# Designing a minibinder against MraZ

The binder covers a largely hydrophobic surface of MraZ, a transcriptional regulator from a Saprospiraceae bacterium. This surface spans strands, loops and helices, with charged side chains among the aromatic ones.

Target sequence: MQLLYGEYECSVDDKGRLKLPSALLRNVGGNPPYKFFVNRGFEKCLMLYPEKVWEKIVDKVNGLNSFVTEERNFIRYFFRGLRDVATDSAERILLPKPLLEFAGIQKEVVLFGYMDRVEIWDKAAYYEWADEVPAHFAAMSDRLLGNKTISGNSAEM

Starting binder, 67 residues: QAFFFSPEDMAEFIERIAREIGDPELEQEFERLIEAVLSNPGLSDMDKEILLRYLIRMAMYYRRKSQ

The predicted pose of the binder on its target:
């Protein structure tokens, strides 16, 4: 399986079905029906895991077998609302309504692929964050590299 | 952790994307930020992953704008 990266604009139909881009499915590999797991993302988005990626995650989650309350609560959150989905003959997956409501997805979405998984975002919410990237990048650079005084001073001194 | 990638894997991914931006100053700044994150003793592995995930998104934004 190749790395999944890219931004794909898609839409969800009235029944909650999302047609996956053929370019994305080629990178997932294998043969139809393509199988995925979908759950809540760590932000207001959904996370879509190819089946083989999910299997590795489950193995790691089972290794957490922790007496620590925080790990137990994380496991409950991670599995809450999880659904297995597979593509139909039109390369669509059905997104459960509770997940669509969690992510605030109305109709238009952006599929944001990174590494071996895909985030599904409401399109407006995705681009609200994206429009602020230059400011976020400058702030992170200032915080981590100490470059916060490009002007060298506050001229209002 | 099972849901996250190693910081080193994420750094390589960011560097790959940053080279595609076509802006040497941005590419260099991404490299400096990655090193600052990876070498910072005050960041937990979780903190590193959060910051590197942001860097992935930012690099993809700049790549999209450059293409």
């Amino acid at each position: 399986m190749q790395l999944l990266y890219g931004e794909y604009e898609c839409s969800v139909d009235d029944k909650g079905r999302l047609k996956l881009p053929s370019a994305l499915l080629r990178n997932v590999g294998g043969n139809p029906p393509y199988k995925f797991f979908v759950n809540r993302g760590f932000e207001k988005c959904l996370m879509l895991y190819p089946e083989k990626v999910w299997e590795k995650i489950v193995d790691k989650v089972n290794g957490l077998n922790s007496f620590v309350t925080e790990e137990r609560n994380f496991i409950r959150y991670f599995f809450r609302g999880l659904r297995d989905v597979a593509t139909d003959s039109a390369e669509r997956i059905l997104l459960p309504k509770p997940l669509l409501e969690f992510a605030g997805i109305q109709k238009e979405v952006v599929l944001f692929g990174y590494m071996d998984r895909v985030e599904i975002w409401d399109k407006a919410a995705y681009y609200e964050w994206a429009d602020e990237v230059p400011a976020h990048f400058a702030a992170m650079s200032d915080r981590l590299l100490g470059n916060k005084t490009i002007s060298g001073n506050s001229a209002e001194m | 952790q099972a849901f996250f990638f190693s910081p080193e894997d994420m750094a390589e991914f960011i560097e790959r994307i940053a080279r595609e931006i076509g802006d040497p100053e941005l590419e260099q700044e991404f490299e400096r930020l990655i090193e600052a994150v990876l070498s910072n003793p005050g960041l937990s592995d979780m903190d590193k992953e959060i910051l590197l995930r942001y860097l992935i998104r930012m690099a993809m934004y700049y790549r999209r704008k450059s293409q």

Every structure and binding outcome here comes from computer prediction, with no laboratory measurement. Each variant is made from, and compared with, the parent sequence, meaning the best design so far.

## Leu33Ile + Arg57Gln + Tyr62Phe

What happens when helices 2 and 3 change together? Binder Leu33 lies against target Phe137, Met140, Ser141, Leu144 and Leu145. Arg57 forms salt bridges with target Glu43 and Glu119, and Tyr62 touches target Val133 and Phe137.

Predicted binding is essentially unchanged, so the parent stays. Ile33 keeps only target Phe137, Gln57 rests on target Phe112, Trp129 and Val133 without salt bridges, and Phe62 makes no lasting contact. New packing by binder Leu51 and Leu55 may compensate.

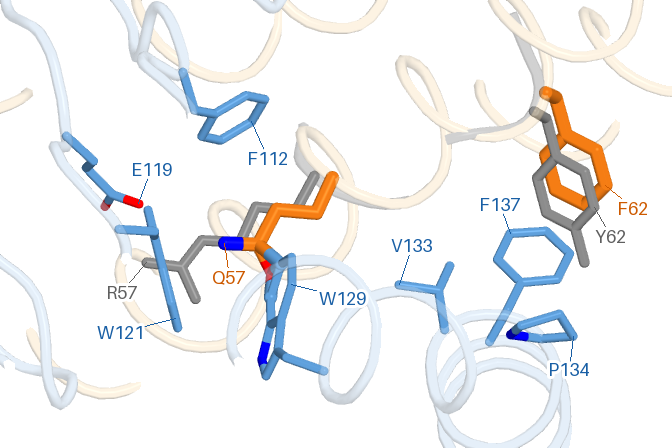
Arg57Gln and Tyr62Phe near target Phe112, Glu119, Trp129 and Phe137, with old side chains gray, new ones orange and target residues blue. Dashes in these pictures mark polar contacts in a single prediction; the text follows the consensus of the predictions, so the two can differ.

## Glu29Asp

Does acid length matter in helix 2? Binder Glu29 touches target Phe137 and hydrogen-bonds to target Ser141.

The variant ranks about level and is not kept. The shorter Asp29 retains the Phe137 contact but loses the hydrogen bond, which suggests that bond is dispensable.

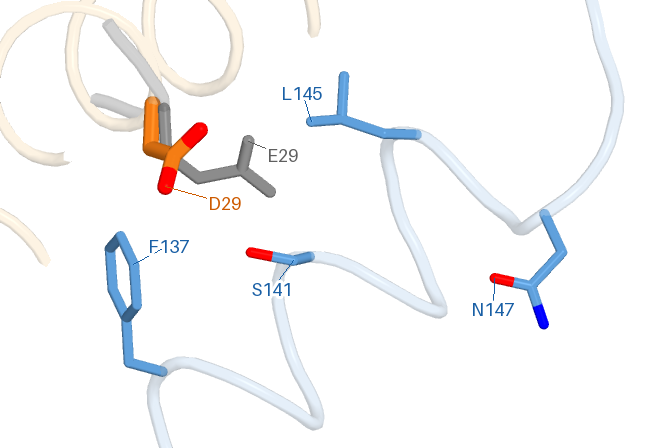
Glu29Asp beside target Phe137 and Ser141.

## Ala2Tyr

What does a ring do in the binder's opening loop? Ala2 only grazes target Lys60.

The ranking hardly moves, and alanine stays. Tyr2 reaches target Leu64 and Glu71, but extra contact from a probably flexible terminus seems to count for little.

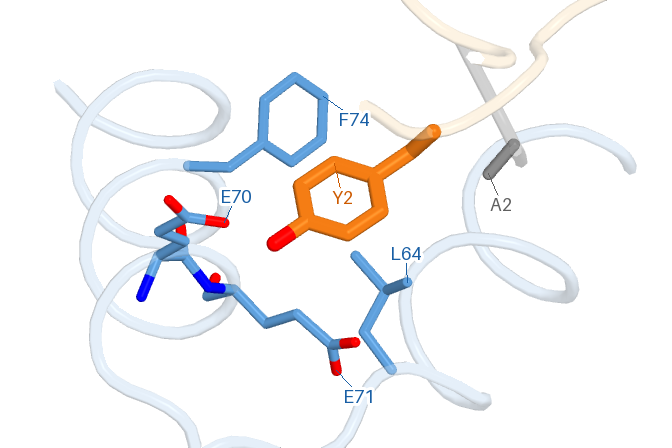
Ala2Tyr in overlaid designs, near target Leu64, Glu71 and Phe74.

## Ala2Leu + Phe5Glu + Glu20Thr

How do changes to the loop and helix 1 combine? Binder Ala2 brushes target Lys60, Phe5 sits against the target stretch from Tyr114 to Arg117, and Glu20 skims target Tyr5.

There is no clear predicted gain or loss, and the parent is retained. Leu2 makes only glancing contacts, while Glu5 and Thr20 make no persistent ones. The binder repositions, and its Arg53 loses the salt bridges to target Glu43 and Glu119. These losses leave the level result unexplained.

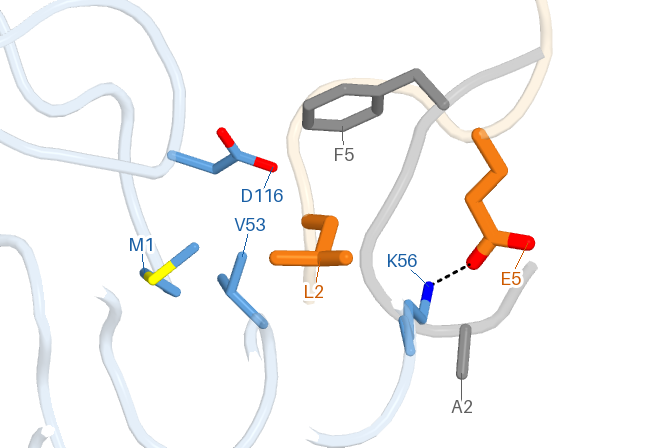
Phe5Glu and Ala2Leu in overlaid designs, near target Met1, Val53, Lys56 and Asp116.

## Tyr61Leu

How does an aliphatic side chain compare with a ring at position 61? Binder Tyr61, in helix 3, lies against target Ala130, Val133 and Pro134.

This variant ranks higher and becomes the parent sequence. The binder settles differently, and Leu61 meets target Phe112, Tyr126, Trp129 and Val133. The smaller, nonpolar side chain probably fits into this aromatic cluster more easily than tyrosine does.

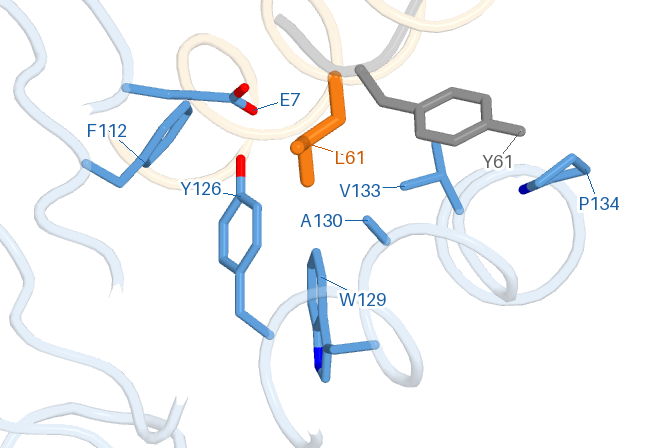
Tyr61Leu among target Phe112, Tyr126, Trp129, Val133 and Pro134.

## Met58Tyr

How does a ring compare with a flexible chain at position 58? Binder Met58, in helix 3, touches target Trp129, Val133, His136 and Phe137.

Predicted binding is improved, and Tyr58 is carried forward. It keeps those neighbors and adds target Met140, while binder Tyr54 gains a hydrogen bond to target Glu43. A broad, rigid ring plausibly covers this hydrophobic helix face more fully.

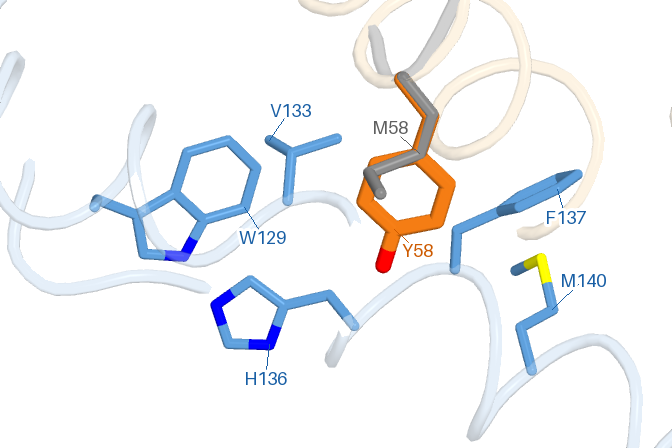
Met58Tyr against target Trp129, Val133, His136, Phe137 and Met140.

## Met10Ile

What does branching do in helix 1? Binder Met10 rests on target Met115.

The result is a large predicted loss, so methionine stays. Ile10 still touches Met115, but the hydrogen bond from binder Tyr54 to target Glu43 disappears. Branching near the backbone may disturb the binder's own packing, though the contacts hardly explain so large a drop.

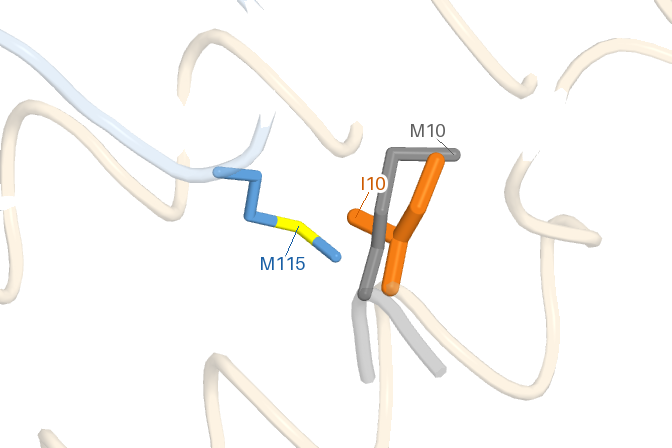
Met10Ile next to target Met115.

## Leu55Val + Ile56Leu + Arg57Glu

What follows from changing consecutive residues in helix 3? Binder Leu55 touches target Phe137 and Met140, and Ile56 touches target Tyr114 and Met115. Arg57 lies on target Phe112 and Trp129 and pairs with target Glu119.

The variant ranks far lower and is discarded. It cannot be placed reliably on the target, so its contacts are unknown. Repulsion between Glu57 and target Glu119 is a plausible cause, but either hydrophobic substitution could contribute.

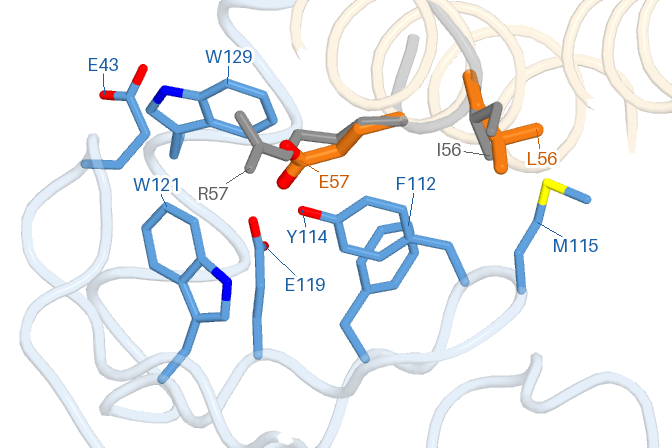
Arg57Glu and Ile56Leu in overlaid designs, near target Phe112, Tyr114, Met115 and Glu119.

## Leu33Val

How much does size matter at position 33? Binder Leu33 meets target Phe137, Ser141, Leu144 and Leu145.

The two designs rank much alike, and leucine remains. Val33 gives up only Leu144. Together with the earlier isoleucine, this suggests some freedom among aliphatic side chains here.

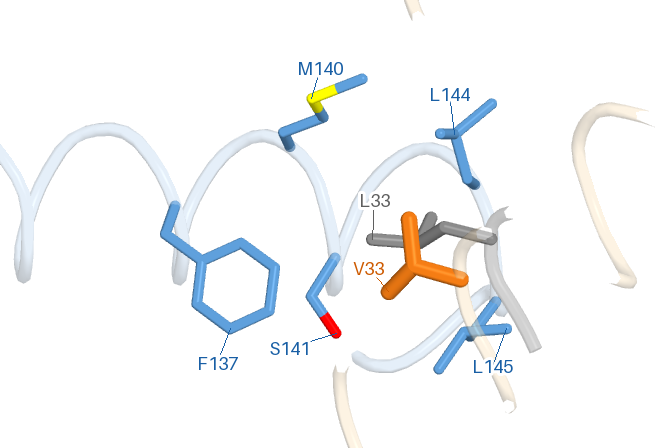
Leu33Val facing target Phe137, Ser141, Leu144 and Leu145.

## Glu29Leu

What does a nonpolar residue do at position 29? Binder Glu29 lies beside target Phe137 and hydrogen-bonds to target Ser141.

Predicted binding is sharply reduced, and the substitution is dropped. Leu29 keeps Phe137, but the binder moves and its Tyr58 leaves target Trp129. Aspartate lost the same hydrogen bond without penalty, so the cost more likely comes from removing charge or polarity at this edge.

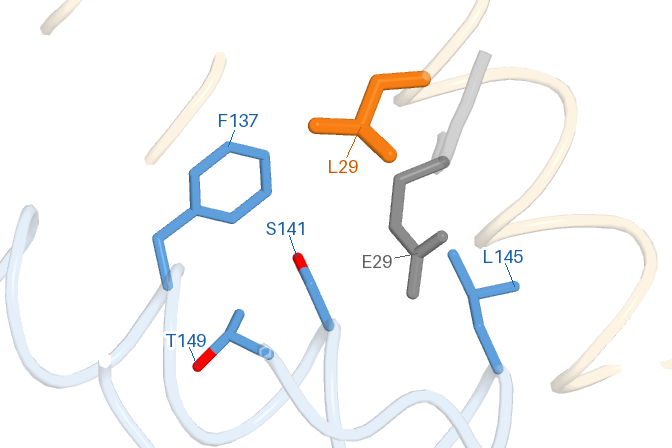
Glu29Leu near target Phe137, Ser141 and Leu145.

## Phe3Leu + Leu33Tyr + Met60Tyr

What comes of removing a ring from the loop and adding rings to the helices? Binder Phe3 just brushes target Met1, Leu33 sits against target Phe137, Ser141, Leu144 and Leu145, and Met60 touches target Tyr5, Phe112 and Tyr114.

The combination ranks far worse, leaving the parent in place. Leu3 gains neighbors including target Phe42 and Phe74, and Tyr60 hydrogen-bonds to the backbone of target Gly6 and Gly113. However, Tyr33 loses both target leucines, and binder Leu26 and Glu29 leave target Phe137. The added bulk may push the binder out of position, though no single substitution can be blamed.

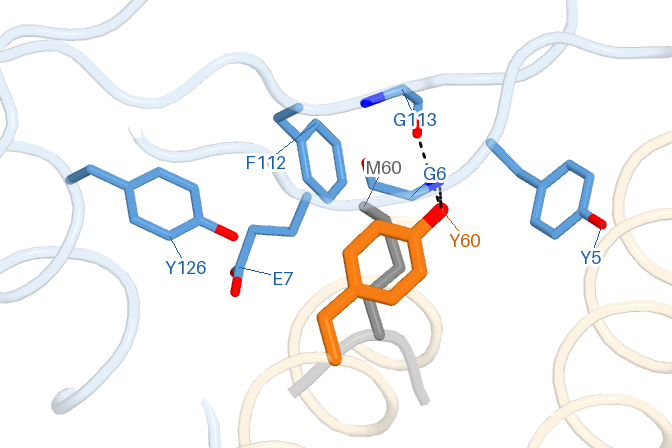
Met60Tyr in overlaid designs, near target Tyr5, Gly6, Phe112 and Gly113.

## Arg57Tyr

How does an aromatic residue fare at position 57? Binder Arg57 lies along target Phe112 and Trp129 and forms a salt bridge with target Glu119.

It ranks lower, so arginine stays. Tyr57 keeps the aromatic neighbors and hydrogen-bonds to Glu119, but the binder shifts. Because uncharged glutamine was tolerated in an earlier combination, the rigid ring may matter as much as the lost charge.

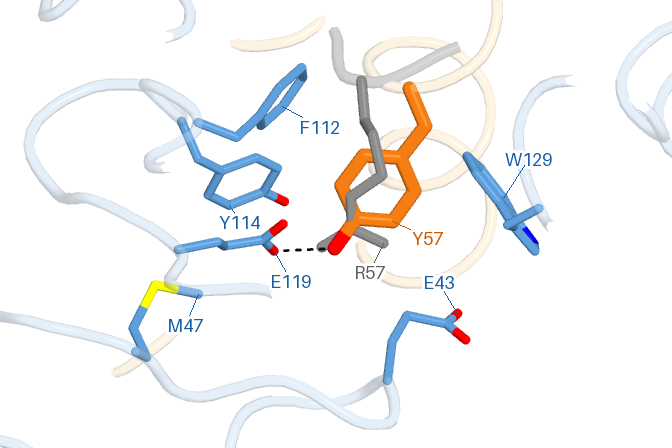
Arg57Tyr among target Glu43, Phe112, Glu119 and Trp129.

## Phe13Glu

What happens when an acid replaces a ring in helix 1? Binder Phe13 contacts target Leu3 and Met115.

The outcome is a predicted gain, and this variant becomes the parent. Glu13 lies against target Tyr5 and hydrogen-bonds to it, while binder Ile17 also comes into contact with that ring. A specific polar partner for the tyrosine may be worth more here than hydrophobic bulk.

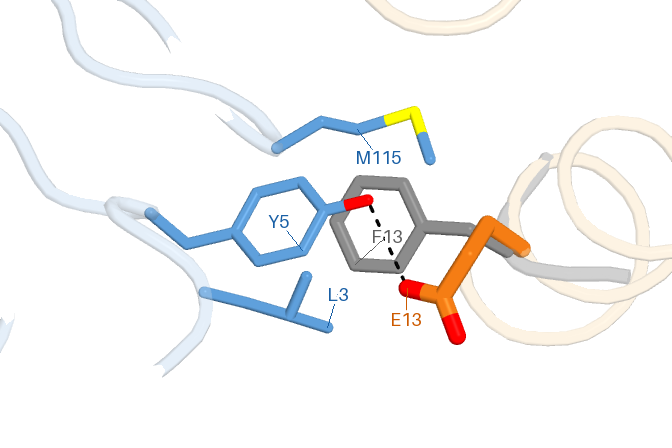
Phe13Glu near target Leu3, Tyr5 and Met115.

## Lys65Arg

Does the kind of base matter near the end of helix 3? Binder Lys65 has only slight contact with target Asp131 and Pro134.

Predicted binding stays about the same, and lysine is retained. Arg65 rests on Pro134 but forms no salt bridge with Asp131, so this peripheral position probably contributes little.

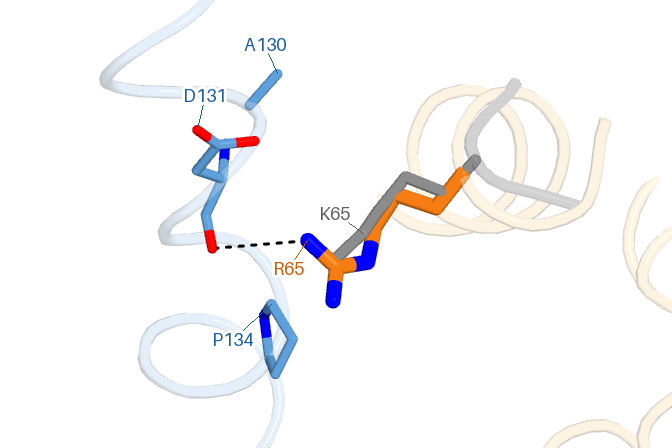
Lys65Arg beside target Ala130, Asp131 and Pro134.

## Ile17Leu + Arg57Lys + Arg64Ala

What do two conservative swaps and a truncation do together? Binder Ile17 touches target Tyr5. Arg57 pairs with target Glu43 and Glu119 amid target Phe112, Tyr114 and Trp129. Arg64 pairs with target Glu7 and touches target Tyr127.

The variant ranks better, and all three substitutions are carried forward. Leu17 stays on Tyr5, Lys57 keeps the aromatic contacts and the Glu119 bridge, and Ala64 lets go of the target. Binder Glu49 regains a salt bridge with target Lys60. Lysine may fit its site more neatly, or leucine and alanine may stabilize their helices, but the effects cannot be separated.

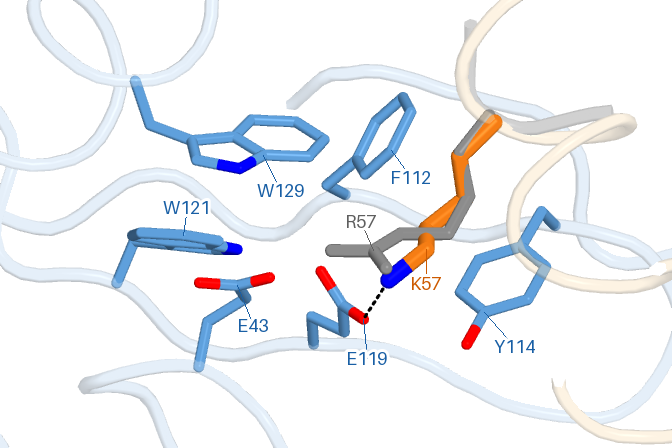
Arg57Lys among target Glu43, Phe112, Tyr114, Glu119 and Trp129.

## Phe5Tyr + Lys57Ala + Met60His

How do two polar rings and a shortened side chain combine? Binder Phe5 touches target Leu3, Met115 and Asp116. Lys57 pairs with target Glu119 beside target Phe112, Tyr114 and Trp129, and Met60 meets target Tyr5, Phe112 and Tyr114.

Predicted binding is greatly reduced, and the parent stands. Tyr5 of the binder loses target Leu3, Ala57 keeps only target Phe112, and His60 loses target Tyr114. Emptying the space around position 57 is a likely cost, although the other substitutions may share responsibility.

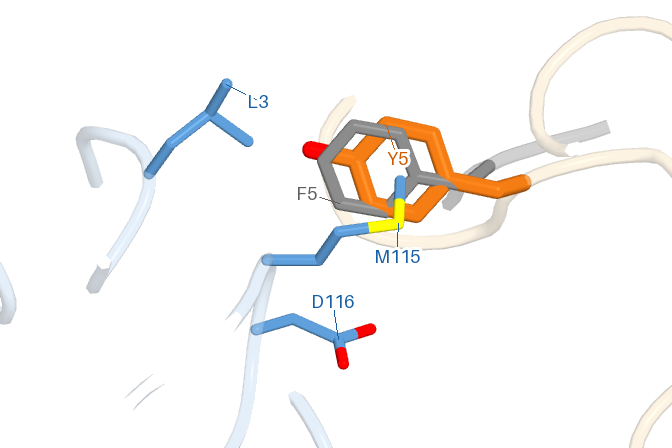
Phe5Tyr near target Leu3, Met115 and Asp116.

## What MraZ wants from a binder

The best design carries Phe13Glu + Ile17Leu + Arg57Lys + Met58Tyr + Tyr61Leu + Arg64Ala. It ranks far higher than the starting binder, and its interface is predicted with confidence.

Final sequence: QAFFFSPEDMAEEIERLAREIGDPELEQEFERLIEAVLSNPGLSDMDKEILLRYLIKYAMLYRAKSQ

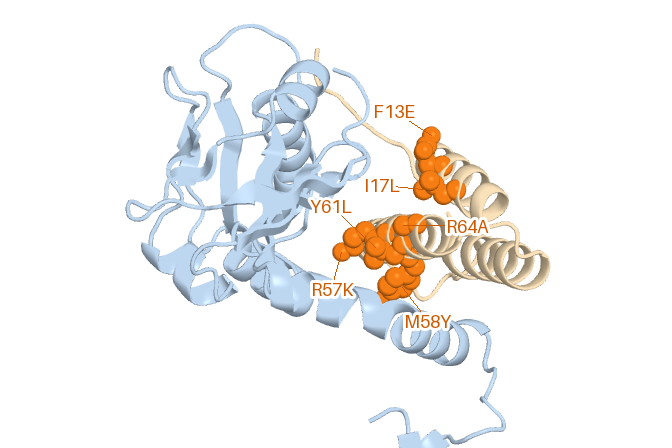
The final complex, with the target pale blue, the binder pale orange and side chains that differ from the start as orange spheres.

The predictions favor an interface centered on binder helix 3, with leucine at 61 against target Phe112 and Trp129, and tyrosine at 58 along the target helix from Val133 to Met140. Position 57 appears to suit a long, flexible, polar side chain, with lysine or arginine able to pair with target Glu119.

On the flanks, they favor glutamate at binder position 13 for target Tyr5, methionine at 10 for target Met115, and an acid at 29 and an aliphatic residue at 33 beside target Phe137. Extra contacts from binder positions 2 and 65 bring no predicted benefit.

The clearest substitutions to avoid are isoleucine at 10, leucine at 29 and tyrosine at 57. Glutamate or alanine at 57, tyrosine at 33 and rings at 60 are also suspect, although they appear only in combinations.